The target was a YbjN domain-containing protein from Coatesbacteria bacterium: MATPKDIEGYLDKSGYDFEKVDYGVWTINLPDLGKIAITHNEPLVVIRMKVADLPRKKGLEELYRKLLEMNSDEVVHGAFSIKGDSVILVDTLEDSKLDENELVASISSLEFAASRSIPVIKDYMGK

The starting antibody Fv had a heavy chain (HC) and a light chain (LC), each numbered sequentially: VH: EVQLVESGGGLVQPGGSLRLSCAASGFTFSSYSMHWVRQAPGKGLEWVASINPSSGSTSYADSVKGRFTISADTSKNTAYLQMNSLRAEDTAVYYCARGNGTKINAMTFLAYWGQGTLVTVSS VL: DIQMTQSPSSLSASVGDRVTITCRASQSIYYALAWYQQKPGKAPKLLIYSAVLLQSGVPSRFSGSRSGTDFTLTISSLQPEDFATYYCQQSYSTKAILTFGQGTKVEIK

Every structure and binding outcome here was predicted from a modeled interface, not measured.

The first variant combined HC K103L/N105I with LC Y31R, and predicted affinity fell sharply. HC K103 had hydrogen-bonded to the target backbone at N71 and V75, HC N105 had met target E74 and R116, and LC Y31 had rested against target Y16, S108 and E111. The variant could not be placed reliably, leaving the cause unclear, and the starting design remained the template.

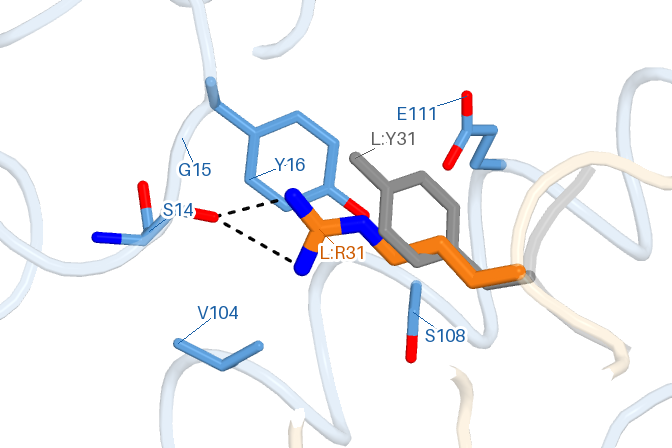
LC Y31R near target Y16, S108 and E111, with the old side chain gray, the new one orange and target residues blue. In every panel, a dashed line is a polar contact in that particular model; the text follows the consensus of the predictions, so the two can differ.

With HC F109Y and LC S93D/T94S built in, the target was predicted to find the antibody a tighter partner. Both LC positions kept their contacts with target R116, while HC 109 still had no steady partner. HC N105 gained a hydrogen bond to R116, and the aspartate may have complemented that arginine's charge, but no edit could be credited alone. All three entered the template.

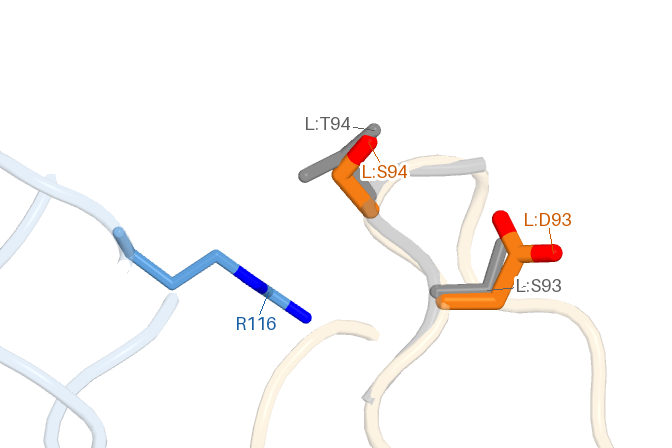
LC S93D/T94S beside target R116.

HC N105R/M107F appeared to impair modeled binding severely. The asparagine had hydrogen-bonded to target R116, and the methionine had lain against target S109 and F112. No trustworthy pose emerged, so charge repulsion at R116 and crowding by the rigid ring were only possibilities.

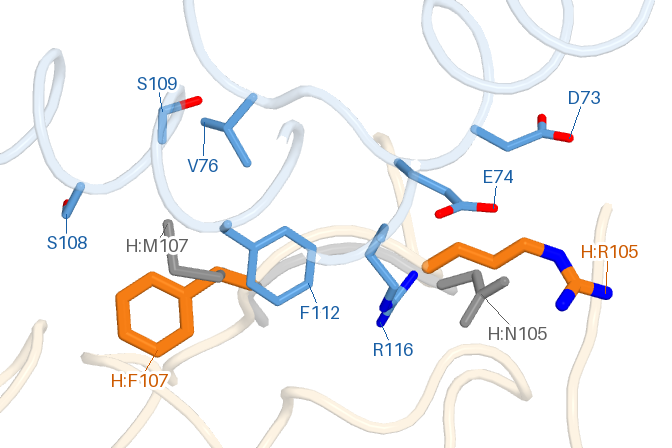
HC N105R/M107F among target E74, S109, F112 and R116.

The modeled complex suggested that HC A111D with LC Y31N tightened binding relative to the template. HC 111 made no lasting target contact in either form. At LC 31, tyrosine packing gave way to hydrogen bonds with target Y16, S108 and E111, so an amide plausibly suited this polar patch, though the edits were not separated. Both were carried forward.

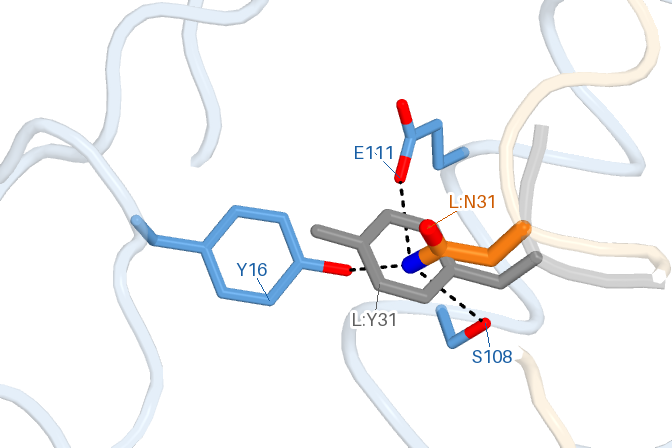
LC Y31N with target Y16, S108 and E111.

Predicted affinity for LC N31D/Y49S dropped steeply. LC N31 had supplied those hydrogen bonds, whereas LC Y49 had only grazed target N101. Aspartate lacks the amide's donor group and might have repelled target E111, but there was no dependable pose to check this against.

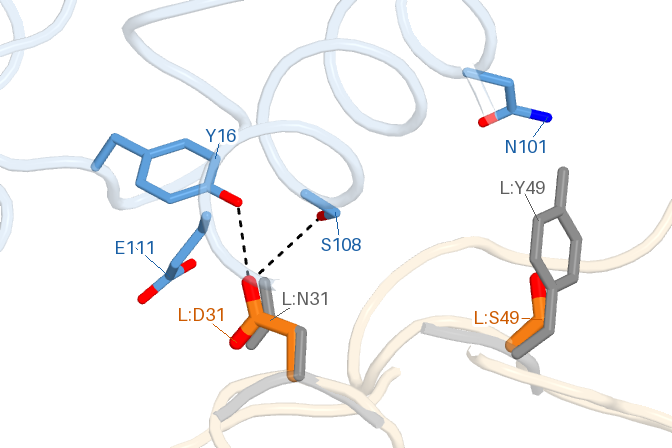
LC N31D/Y49S near target Y16, N101, S108 and E111.

Given LC Y92K, the antibody was expected to be a much looser partner. The tyrosine had covered target F112, S115 and R116 and hydrogen-bonded to S115. Lysine kept the F112 contact and a backbone bond to R116, but gave up the rest and put a positive charge beside that arginine. Both effects probably hurt.

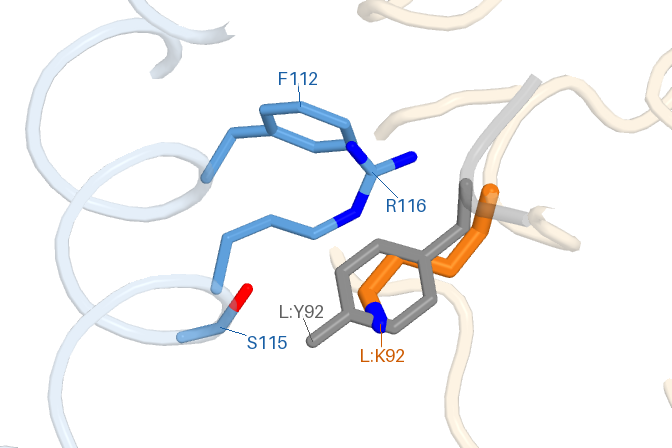
LC Y92K against target F112, S115 and R116.

HC A106P appeared to weaken predicted binding greatly. Alanine had touched target E74, and proline reached V76 and F112 as well. However, backbone hydrogen bonds vanished from HC N105 and LC D93 to target R116, and from LC L54 to target N101. Proline's constrained backbone may have shifted the fit.

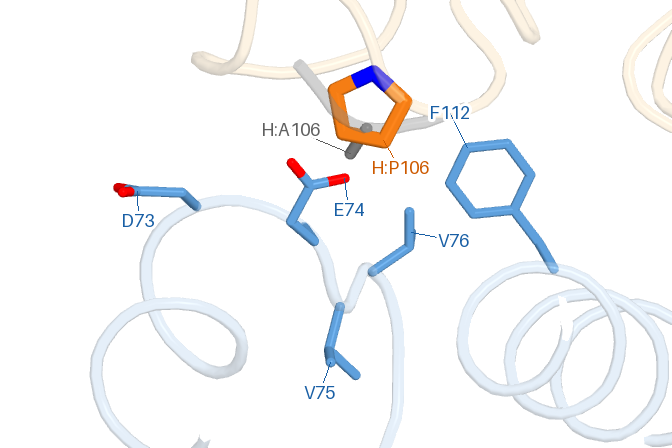
HC A106P beside target E74, V76 and F112.

In the modeled complex, LC L53W loosened binding compared with the template. Leucine had fitted against target N101, V104 and A105. Tryptophan kept V104 but otherwise lay against target S14 and Y16, hydrogen-bonding to the latter. Bonds from LC N31, L54 and R66 to the target were lost, suggesting that the large ring displaced its neighbors.

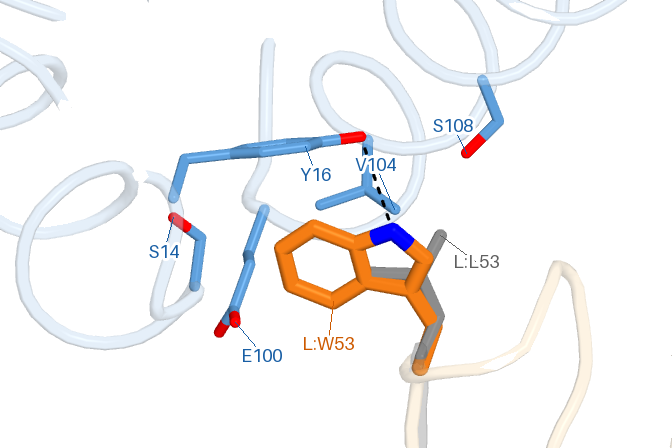
LC L53W near target S14, Y16 and V104, with the old binder overlaid on the new pose.

For HC M107K, predicted affinity went far down. Lysine still lay against target F112, as methionine had, and added a hydrogen bond to target S108, while LC S94 lost its packing against target R116. The new bond probably could not repay the cost of burying a charge by an aromatic ring.

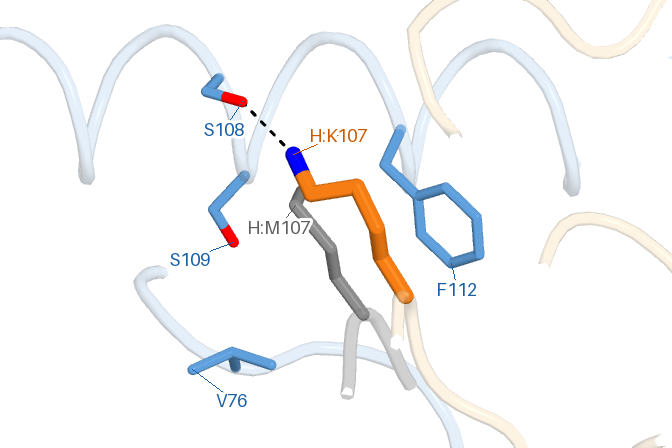
HC M107K among target V76, S108, S109 and F112.

Introducing LC S50N was predicted to give the target a tighter partner. Serine had brushed target S108, and asparagine brushed A105 too, while LC Y49 gained a hydrogen bond to target N101. These light contacts explained little, so the benefit may have been indirect. The edit joined the template.

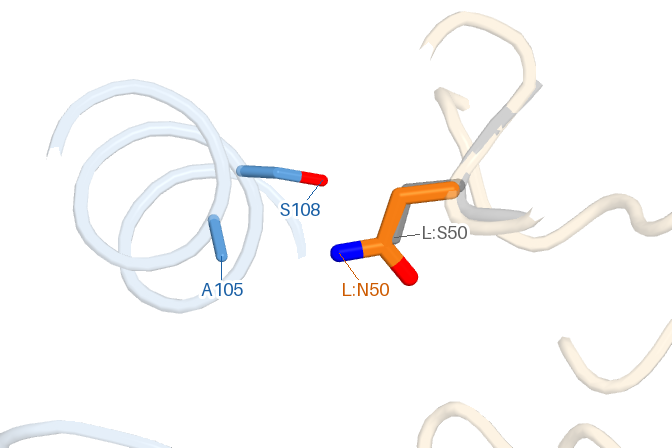
LC S50N beside target A105 and S108.

LC S94G appeared to have essentially no effect on predicted binding. Packing against target R116 dwindled, and HC N105 lost a hydrogen bond to that arginine. Contacts gained by LC N31 with target S108 and E111 may have compensated. The template kept its serine.

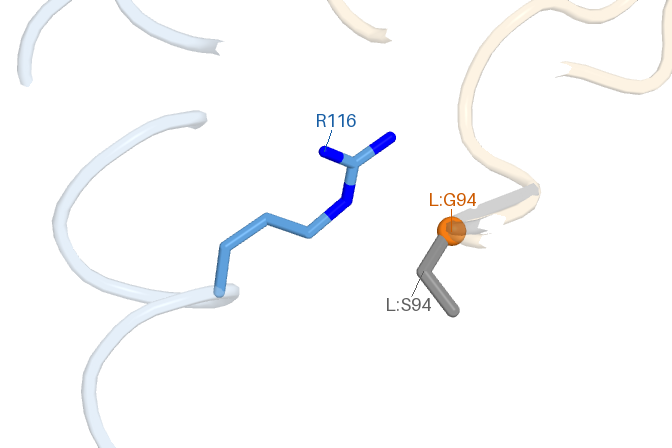
LC S94G next to target R116.

The model suggested that LC N31R bound more tightly than the template. By then the asparagine held only a hydrogen bond to target Y16. Arginine kept it, packed against target Y16 and S108, and bonded to the backbone of target S14, presumably thanks to its reach and multiple donors. HC M107 also gained contact with target V76. Arginine, previously part of an unfavorable combination, entered the template.

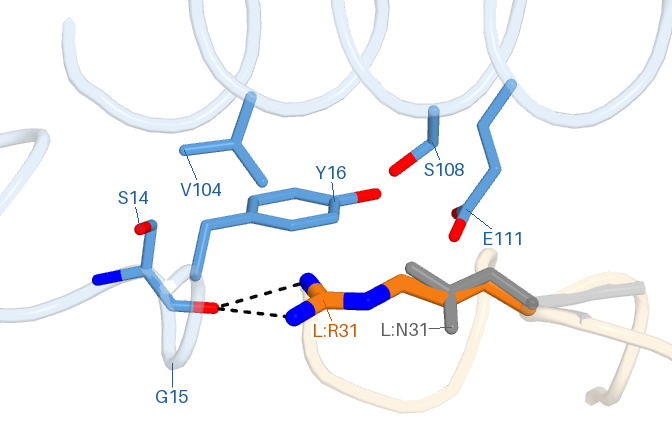
LC N31R among target S14, Y16, S108 and E111.

With LC R31K, predicted affinity fell a long way. Lysine formed a salt bridge with target E111, but abandoned the arginine's contacts with target S14, Y16 and S108. Positive charge alone was apparently insufficient, and arginine's flat, hydrogen-bonding tip likely mattered.

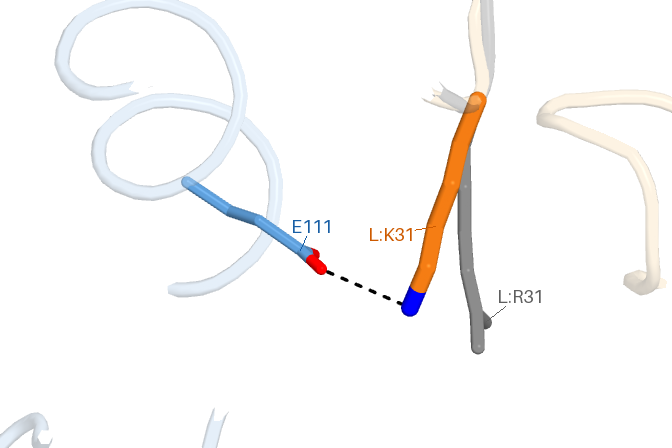
LC R31K and target E111, with the old binder superimposed on the new pose.

An antibody carrying LC R31T/Y49S/S91N was expected to make a far looser partner. Threonine replaced the arginine's network with a hydrogen bond to target S108, and LC 49 lost its bond to target N101. LC 91 skimmed target F112 and R116 either way. The shortened side chains were plausible causes, but none was tested alone.

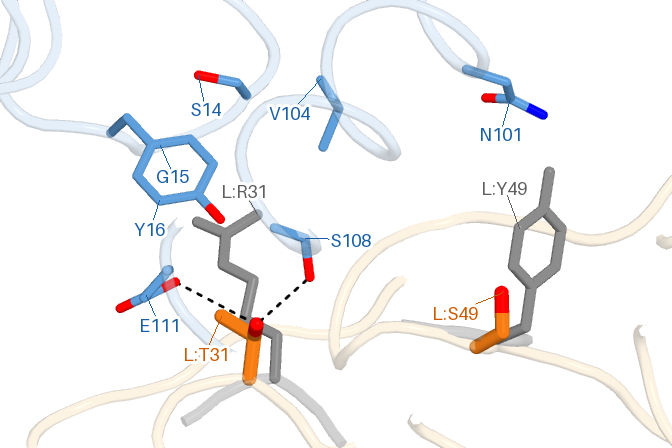
LC R31T/Y49S near target S14, Y16, N101 and S108.

LC Y92I/D93S appeared to damage predicted binding heavily. LC 93 kept its backbone bond to target R116, although its negative charge was gone. Isoleucine scarcely reached R116 and lost the tyrosine's hydrogen bonds and its packing against target F112 and S115. Together with LC Y92K, this pointed toward the missing tyrosine.

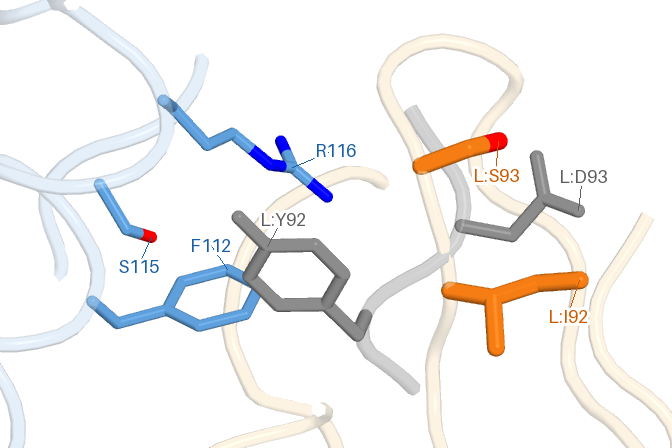
LC Y92I/D93S facing target F112, S115 and R116.

According to the modeled complex, LC L53I left binding about where the template had it. Isoleucine covered target N101, V104 and A105 just as leucine had, consistent with their similar size and hydrophobicity. Hydrogen bonds from LC Y49 and L54 to N101 disappeared at no evident cost. Leucine stayed.

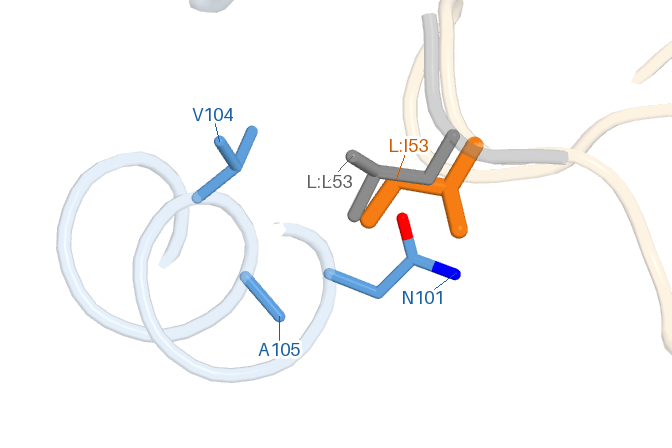
LC L53I against target N101, V104 and A105.

Predicted affinity for HC K103P stayed roughly the same. Proline retained contact with target D73 but lost the lysine's bonds to the target backbone at N71 and V75, and LC R66 lost its salt bridge with target E111. A new bond between the backbones of HC N105 and target D73 may have offset this. The template was unchanged.

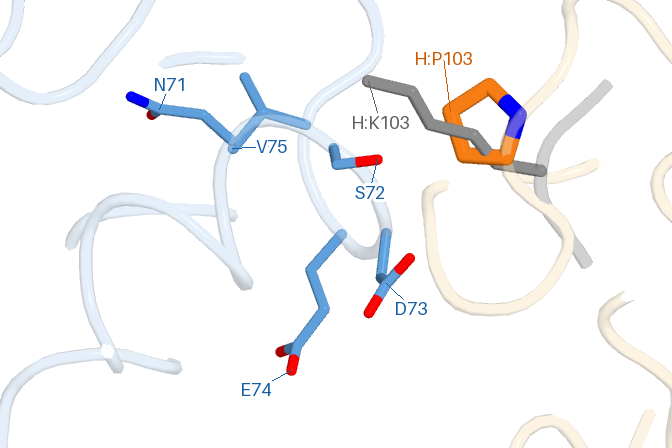
HC K103P along target N71 through V75.

The best design therefore carried HC F109Y/A111D and LC Y31R/S50N/S93D/T94S. Its interface was modeled with confidence, and its predicted binding was far better than at the start: VH: EVQLVESGGGLVQPGGSLRLSCAASGFTFSSYSMHWVRQAPGKGLEWVASINPSSGSTSYADSVKGRFTISADTSKNTAYLQMNSLRAEDTAVYYCARGNGTKINAMTYLDYWGQGTLVTVSS VL: DIQMTQSPSSLSASVGDRVTITCRASQSIYRALAWYQQKPGKAPKLLIYNAVLLQSGVPSRFSGSRSGTDFTLTISSLQPEDFATYYCQQSYDSKAILTFGQGTKVEIK

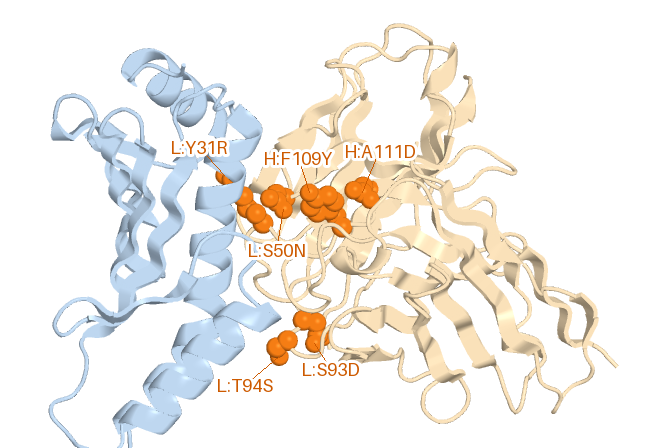
The whole final complex, with the target pale blue, the binder pale orange and side chains that differ from the start as orange spheres.

So what did this target want? Around target F112, S115 and R116, the predictions favored tyrosine at LC 92, offering both a ring and a hydroxyl, and an uncharged, flexible methionine at HC 107. They also favored loops that preserved the backbone bonds from HC 105, LC 92 and LC 93 to R116, with alanine at HC 106.

Around target S14, Y16 and S108, they favored a side chain at LC 31 that hydrogen-bonded to Y16, with arginine ahead of asparagine. Near target V104 and A105, they preferred leucine or isoleucine at LC 53 and asparagine at LC 50. HC 103 and LC 94 each tolerated an edit despite touching the target.

The predictions argued against lysine at LC 31, LC 92 or HC 107, proline at HC 106, and tryptophan at LC 53. Several of those made new contacts, yet each variant also gave up contacts that the template already had.